The target is a four helix bundle protein from a Gemmatimonadaceae bacterium.

Target sequence: MADFRKLLVWQRAHEFNIRVSRVATGIRGAQYMSLRSQMARAAASIPANLVEGRRQKTDRQFATYVRISVNSSSELEYHLLTARDLGALSTREFDSLVAELEEIRRMLAGLLRTLESTAHYLAPKLEAGS

Starting antibody Fv, numbered sequentially along each chain: VH: QVQLQQSGAELVRPGTSVKISCKASGYNFTDHYLGWVKQRPGHGLEWIGDIIPFVGLLNYNEKFKGKATLTADTSSSTAYMQLSSLTSEDSAVYFCATLDTTGHYWGQGTTLTVSS VL: DIQMTQSSSSFSVSLGDRTTITCKASEDLEDYLAWFQQKPGNAPRLLISGASYLQTGVPSRFSGSGSGKDYTLSITSLQTEDVATYYCQQLDSKSKTFGGGTKLEIK

A model of the two together, with the target as the first chain:
Amino acid sequence: MADFRKLLVWQRAHEFNIRVSRVATGIRGAQYMSLRSQMARAAASIPANLVEGRRQKTDRQFATYVRISVNSSSELEYHLLTARDLGALSTREFDSLVAELEEIRRMLAGLLRTLESTAHYLAPKLEAGS
Amino acid sequence: QVQLQQSGAELVRPGTSVKISCKASGYNFTDHYLGWVKQRPGHGLEWIGDIIPFVGLLNYNEKFKGKATLTADTSSSTAYMQLSSLTSEDSAVYFCATLDTTGHYWGQGTTLTVSS
Amino acid sequence: DIQMTQSSSSFSVSLGDRTTITCKASEDLEDYLAWFQQKPGNAPRLLISGASYLQTGVPSRFSGSGSGKDYTLSITSLQTEDVATYYCQQLDSKSKTFGGGTKLEIK
Repeated sequence: MADFRKLLVWQRAHEFNIRVSRVATGIRGAQYMSLRSQMARAAASIPANLVEGRRQKTDRQFATYVRISVNSSSELEYHLLTARDLGALSTREFDSLVAELEEIRRMLAGLLRTLESTAHYLAPKLEAGS
Repeated sequence: QVQLQQSGAELVRPGTSVKISCKASGYNFTDHYLGWVKQRPGHGLEWIGDIIPFVGLLNYNEKFKGKATLTADTSSSTAYMQLSSLTSEDSAVYFCATLDTTGHYWGQGTTLTVSS
Repeated sequence: DIQMTQSSSSFSVSLGDRTTITCKASEDLEDYLAWFQQKPGNAPRLLISGASYLQTGVPSRFSGSGSGKDYTLSITSLQTEDVATYYCQQLDSKSKTFGGGTKLEIK
């Protein structure tokens, strides 16, 4: 059984996902239906990809999923910004959500660096396209 | 400068448990993995597992699941390995080791002798 | 788990000679391999990471090569301080398996 529940960054990301889901439910109006859906989807993607990555055989495979979580965090920040600028989210709530998201992103970056900074990965390589 | 200081030698009876410590200094303990390695005479090096305290990542060699339990105390920058249900096959030198951006560092080793 | 095989458990070599130590993995490591040196009574010392990247403070007579499943540590001019046991370690899987070790001895 994968032990993703012991992963601190997953615990923080899961709690944040629940918080964003509640915030999204509170955004009323049919004009915001797509925004609510995209917010919820991006927020859920962060912990979900950590769960899938934790099951991978290798650190480099796990890192691939962590990168998806990082990318989803950037997408979520964009949706939060959009929600604020459309007046669907107050500036105070936006600031609070982004502060938590930035903390989660720092944890994701630390995990990614560790998975990629094994003894042989200290010298970064660019892989040729195929 | 990075230092990993391990607890002293242990002489214990079969069937008991022991907890070996590894105190880190000179680097950010919470941000980097700290691993444990077993060395028996004639058996080379065996990787036991590692922990990254900041993100709560734990990895175990399947051979040592149920034998070893890895923990860390971030307030004291100390990692622990508990070995349970000790047998003579657990008699070995145990090392802690870490990787960070400045290199790869090892503790001095802790000798465990399991004897009736 | 990826199995790591060092086919020779020991070599006897003369001072000044070139020596190679080999390590074979059961799966492609994509260069996620390290080499360690260990002298009696001491902790291991990292020599090479990423199959070929020489660590700071390690003499340039040491080098690493290979790819895929087959990796080599070379010492171009053996010195008395190089008498030790050498281990490879794969860092690709979560199990991070070591090879069985190769002991260098002076003739």

All structures and binding outcomes described here are computed predictions, and none has been measured.

The first variant puts tyrosine in place of light-chain Leu91 and ranks worse than the starting design, which serves as the reference. The leucine only grazes target Thr118 and Ala119. With tyrosine the complex cannot be modelled reliably, so contacts offer no explanation.

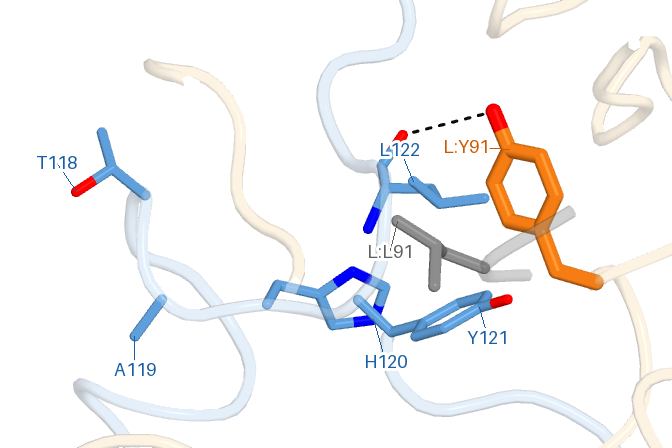
Tyrosine in place of light-chain Leu91 near target Thr118 to Leu122, with the old side chain gray, the new one orange and target residues blue. In every panel, a dashed line is a polar contact in that particular model; the text follows the consensus of the predictions, so the two can differ.

Leucine in place of light-chain Tyr53 is predicted to be harmless, and the reference stands. The tyrosine rests against target Ala123, whereas leucine finds no lasting partner. New contacts may compensate: heavy-chain Tyr33 meets target Asp59, and light-chain Gly50 and Gln55 hydrogen-bond to target Leu122 and Tyr121, respectively.

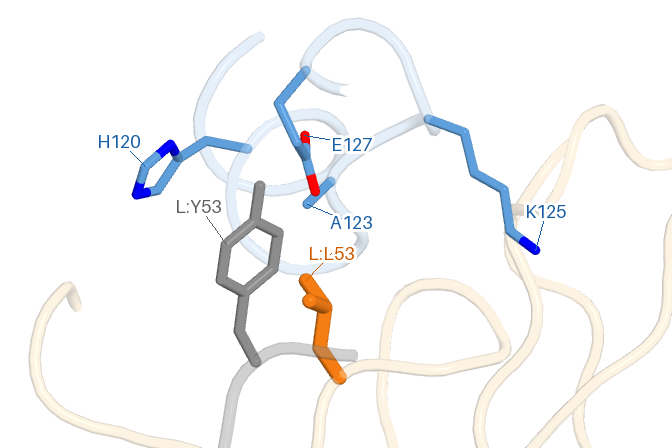
Leucine in place of light-chain Tyr53, with target His120, Ala123, Lys125 and Glu127.

With tryptophan in place of heavy-chain Asp100, predicted binding is about the same, and the mutation is not kept. The aspartate, in CDR-H3, has no consistent contact, and even the much larger indole only brushes target Tyr121. Light-chain Leu91 gains packing against target Leu122, without evident benefit.

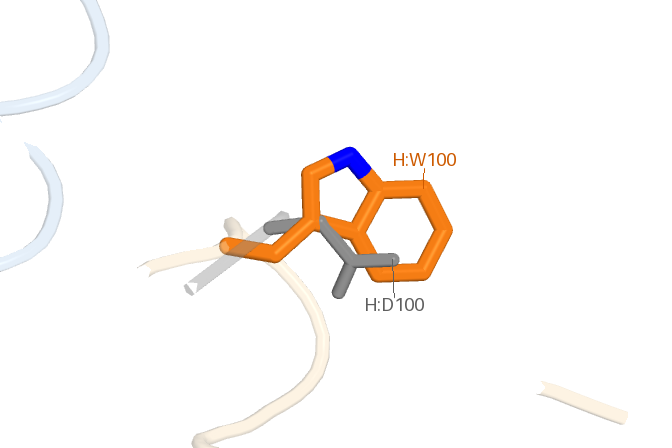
Tryptophan in place of heavy-chain Asp100, with the old binder overlaid on the new pose and no target residue close enough to show.

Aspartate in place of light-chain Tyr32 ranks worse. The tyrosine lies against target Arg60 and His120, while the variant yields no dependable pose. A carboxylate could in principle pair with the arginine, but it probably cannot replace the broad surface of the ring.

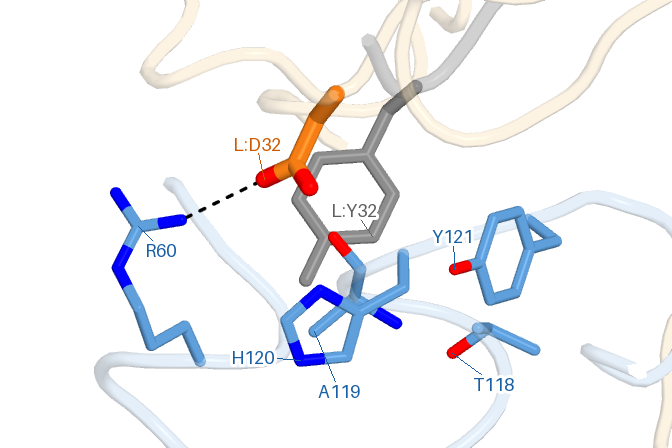
Aspartate in place of light-chain Tyr32, with target Arg60, His120 and Tyr121.

A variant with asparagine in place of light-chain Asp92 and isoleucine in place of light-chain Lys94 ranks better and becomes the reference. Asp92 packs against target Thr58 and forms a salt bridge with target Arg60, whereas asparagine hydrogen-bonds to that arginine. Lys94 bonds to the target backbone at Arg54, Gln56 and Lys57, but holds its positive charge close to that of Arg54. Isoleucine makes only light contact with target Lys57.

The pose shifts, bringing heavy-chain Asp100 and Thr101 against target Thr118 and Ser117, and light-chain Tyr32 against target Leu122. Relief of charge repulsion is a plausible cause, although this variant does not separate the two mutations.

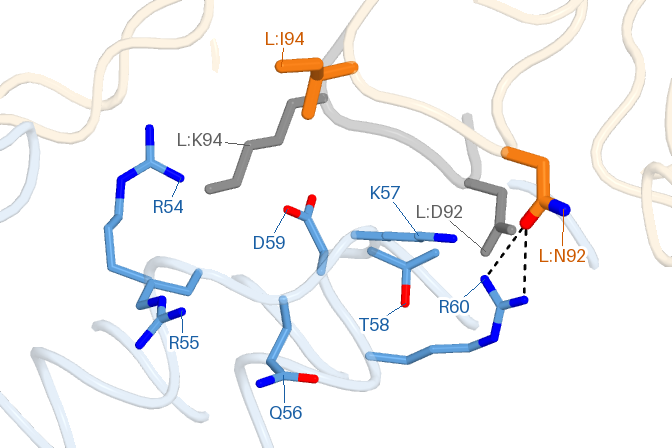
Asparagine and isoleucine in place of light-chain Asp92 and Lys94, with target Arg54 to Arg60.

Leucine in place of both heavy-chain Gly56 and Gly103 is predicted to be harmful. Position 56 skims target Lys6, Leu7 and Leu8 with either residue, while position 103 loses its faint contact with target Tyr121. Heavy-chain Asp100 leaves target Thr118, although new contacts form elsewhere with target His120 and Tyr121. Neither leucine can be blamed individually from this variant.

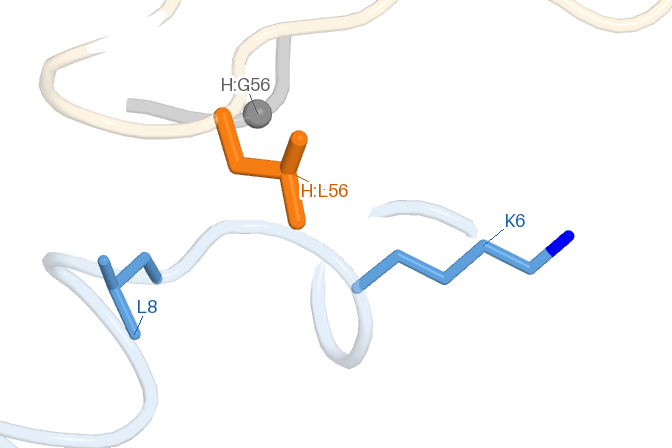
Leucine in place of heavy-chain Gly56, with target Lys6 and Leu8.

Tyrosine in place of light-chain Leu91, now on the updated reference, weakens predicted binding. Leucine here contacts target Leu122. The tyrosine reaches target Thr118 as well, but heavy-chain Asp100 loses its own contact with that threonine. The larger ring may be hard to accommodate, which would also fit its earlier result.

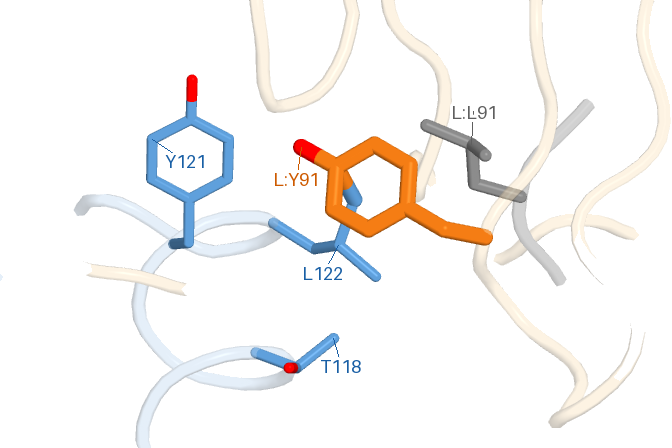
Tyrosine in place of light-chain Leu91, with target Thr118, Tyr121 and Leu122.

Four heavy-chain mutations come together: leucine in place of Phe54, isoleucine in place of Leu99, tyrosine in place of Thr101 and isoleucine in place of His104. Predicted binding is stronger, and all four enter the reference. Leu54 retains the phenylalanine's hydrophobic contact with target Met107. Ile99 settles against target Tyr121, which Leu99 only grazes, while Ile104 loosens the histidine's contact with that ring. Position 101 exchanges target Ser117 for His120.

Elsewhere, heavy-chain Asp31 gains a salt bridge to target Arg113, and light-chain Leu46 and Ser49 engage target Tyr121, while heavy-chain Tyr33 and Asp100 release target Thr118. The fit along this target helix may improve overall, but no single mutation can be credited.

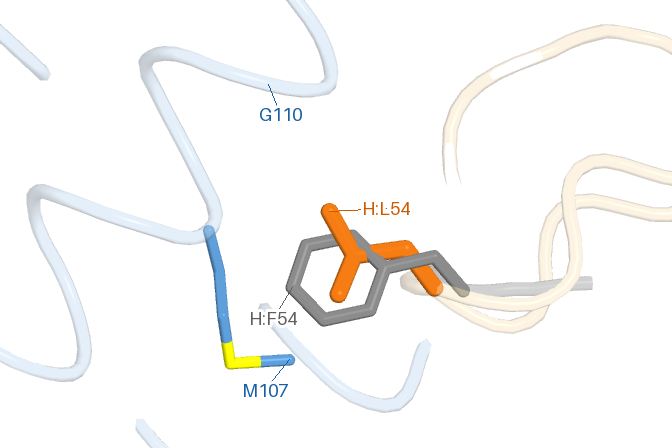
Leucine in place of heavy-chain Phe54, with target Met107 and Gly110.

Aspartate in place of light-chain Glu30 ranks worse. Both acids form a salt bridge with target Arg60, but the variant lacks a backbone hydrogen bond that the reference makes between light-chain Ile94 and target Lys57. Reaching the arginine with a side chain one methylene shorter may pull the neighbouring loop out of position.

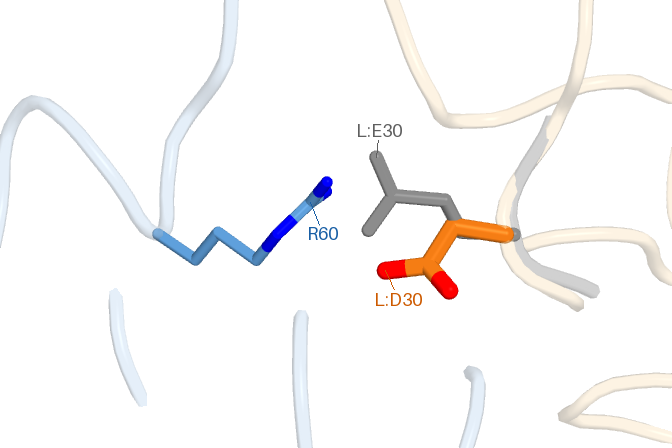
Aspartate in place of light-chain Glu30, with target Arg60.

Combining methionine in place of heavy-chain Tyr33 with glutamate in place of heavy-chain Thr102 gives weaker predicted binding. The tyrosine hydrogen-bonds to target Asp59 and lies against both it and target Thr114. Methionine has no hydroxyl and only skims target Thr114 and Thr118. Position 102 goes from no regular contact to a marginal one with target Tyr121. Losing the tyrosine seems the likelier cause, though it is not tested alone.

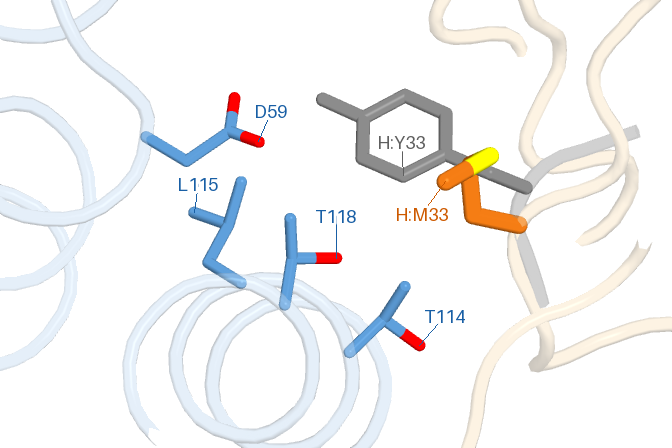
Methionine in place of heavy-chain Tyr33, with target Asp59, Thr114, Leu115 and Thr118.

Another variant carries arginine in place of heavy-chain Gly103 and, on the light chain, aspartate in place of Glu30, alanine in place of Gly50 and phenylalanine in place of Tyr53. It ranks worse. Arg103 adds only a glancing contact with target Leu122, Asp30 keeps the bridge to target Arg60, and Phe53 stays against target Pro124. Ala50 trades a backbone hydrogen bond with target Leu122 for packing against target His120.

Contacts with target Arg113 and His120 appear elsewhere, but heavy-chain Tyr33 and Leu57 part from target Asp59 and Phe62. Asp30, unfavorable alone, may account for some of the decline.

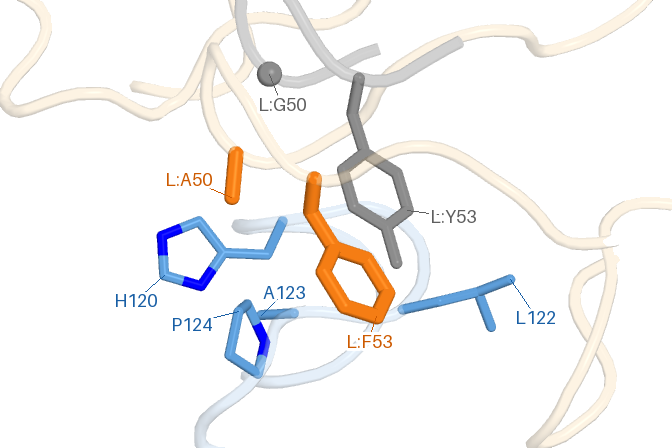
Alanine and phenylalanine in place of light-chain Gly50 and Tyr53, with target His120, Leu122, Ala123 and Pro124.

Glutamate in place of heavy-chain Asp100 is predicted to be harmful. The aspartate has no stable partner in this reference, and the longer acid just reaches target Leu122, while light-chain Ala34 gains contact with target Tyr121. Bringing a charge toward a hydrophobic side chain may be costly, but the contacts give no clear explanation.

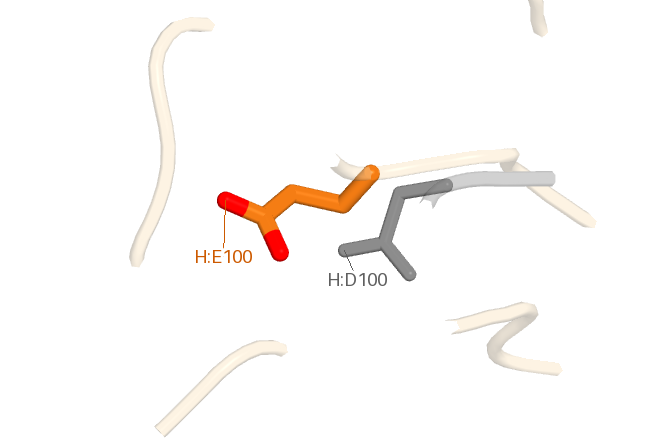
Glutamate in place of heavy-chain Asp100, with no target residue near enough to draw.

With arginine in place of light-chain Lys96, predicted binding is stronger, and this variant becomes the reference. The lysine, salt-bridged to target Asp59 in the starting design, by now scarcely reaches it. Arginine restores the bridge, probably through its longer reach and broad guanidinium group. Heavy-chain Val55 also gains a backbone hydrogen bond with target Val9. These gains apparently outweigh the contacts that heavy-chain Ile99 and light-chain Leu46 and Ser49 lose with target Tyr121.

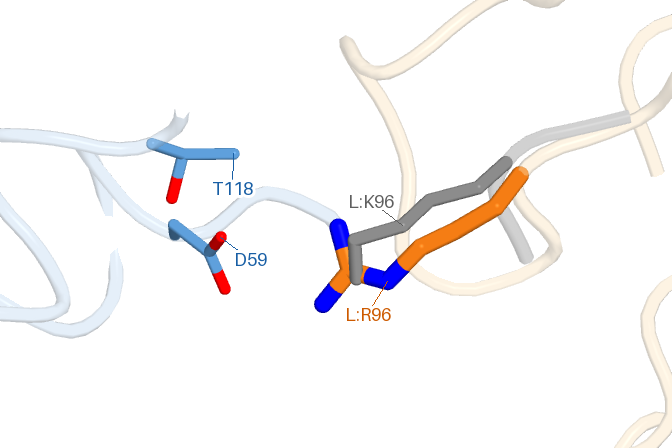
Arginine in place of light-chain Lys96, with target Asp59 and Thr118.

Leucine in place of heavy-chain Gly56, this time alone, ranks better and is carried forward. Like glycine, it only brushes target Lys6, Leu7 and Leu8, so the benefit may be indirect. Heavy-chain Leu54 gains packing against target Gly110 and light-chain Leu91 against target Tyr121, while heavy-chain Val55 loses its bond to target Val9. The earlier double-leucine result may therefore reflect heavy-chain Leu103 or the different background.

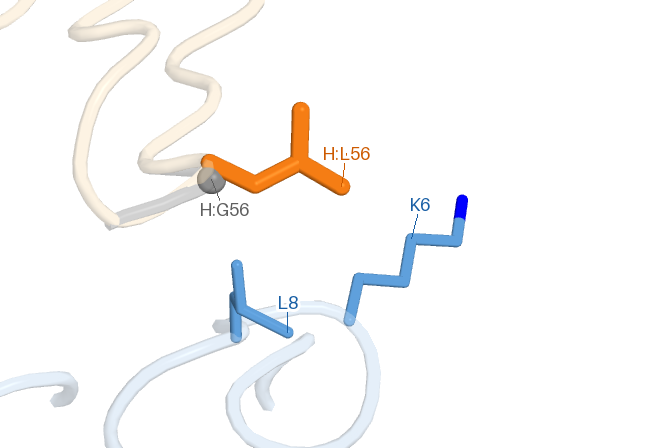
Leucine in place of heavy-chain Gly56, beside target Lys6 and Leu8.

Isoleucine in place of heavy-chain Leu58, together with aspartate in place of light-chain Asn92, ranks about level with the reference and is not adopted. Position 58 keeps its backbone hydrogen bond to target Arg54, and position 92 turns its hydrogen bond with target Arg60 back into a salt bridge. Packing around target Thr118, Tyr121 and Ala123 is redistributed. That aspartate returns without apparent cost suggests light-chain Ile94 matters more in the earlier pair, though the background differs.

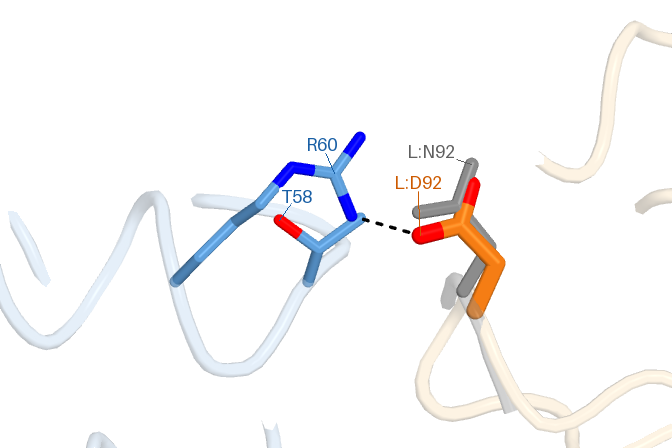
Aspartate in place of light-chain Asn92, with target Thr58 and Arg60.

On its own, isoleucine in place of heavy-chain Leu58 leaves predicted binding essentially unchanged, and the reference stands. Either residue bonds to target Arg54 through its backbone, which probably explains why the branching of the side chain matters little.

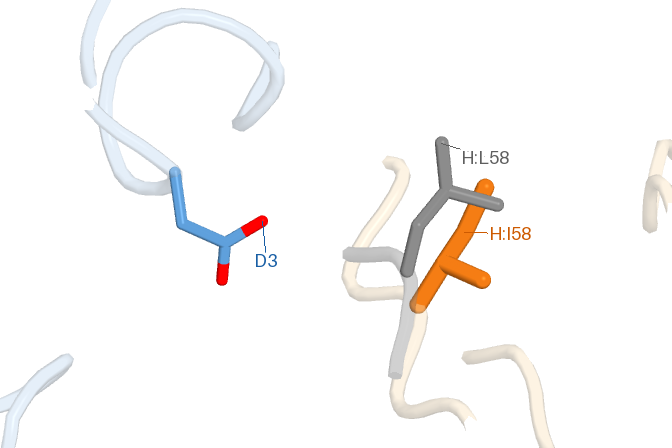
Isoleucine in place of heavy-chain Leu58, with target Asp3.

The best design carries heavy-chain Leu54, Leu56, Ile99, Tyr101 and Ile104 with light-chain Asn92, Ile94 and Arg96. It ranks far better than the starting design, and its interface is predicted with confidence.

Final sequence: VH: QVQLQQSGAELVRPGTSVKISCKASGYNFTDHYLGWVKQRPGHGLEWIGDIIPLVLLLNYNEKFKGKATLTADTSSSTAYMQLSSLTSEDSAVYFCATIDYTGIYWGQGTTLTVSS VL: DIQMTQSSSSFSVSLGDRTTITCKASEDLEDYLAWFQQKPGNAPRLLISGASYLQTGVPSRFSGSGSGKDYTLSITSLQTEDVATYYCQQLNSISRTFGGGTKLEIK

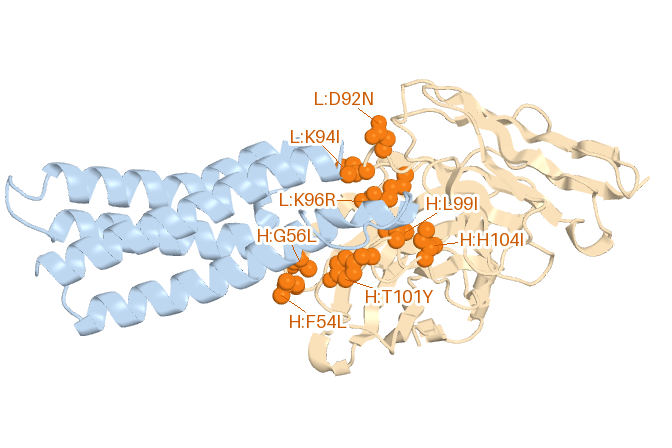
The whole final complex, with the target pale blue, the binder pale orange and side chains that differ from the start as orange spheres.

The predictions favor a binder that matches the charged target stretch from Arg54 to Arg60. Target Asp59 suits arginine at light-chain 96 and tyrosine at heavy-chain 33. Target Arg60 suits light-chain Glu30, the ring of light-chain Tyr32, and either asparagine or aspartate at light-chain 92. Target Arg54 hydrogen-bonds to heavy-chain Asn59 and the heavy-chain Leu58 backbone, and appears to prefer an uncharged residue at light-chain 94.

Elsewhere the modelled interface is largely nonpolar. Aliphatic side chains at heavy-chain 52, 54, 55 and 57 cover target Leu7, Val9, Phe62, Met107, Gly110, Leu111 and Thr114, with leucine favored at heavy-chain 56 and heavy-chain Asp31 pairing with target Arg113. Heavy-chain Tyr101 and Ile104 and light-chain Ser49, Tyr53 and Leu91 meet target Ser117 and Tyr121 to Ala123.

The predictions disfavor tyrosine at light-chain 91, aspartate at light-chain 30 or 32, glutamate at heavy-chain 100 and, less certainly, the loss of heavy-chain Tyr33 or a bulky residue at heavy-chain 103.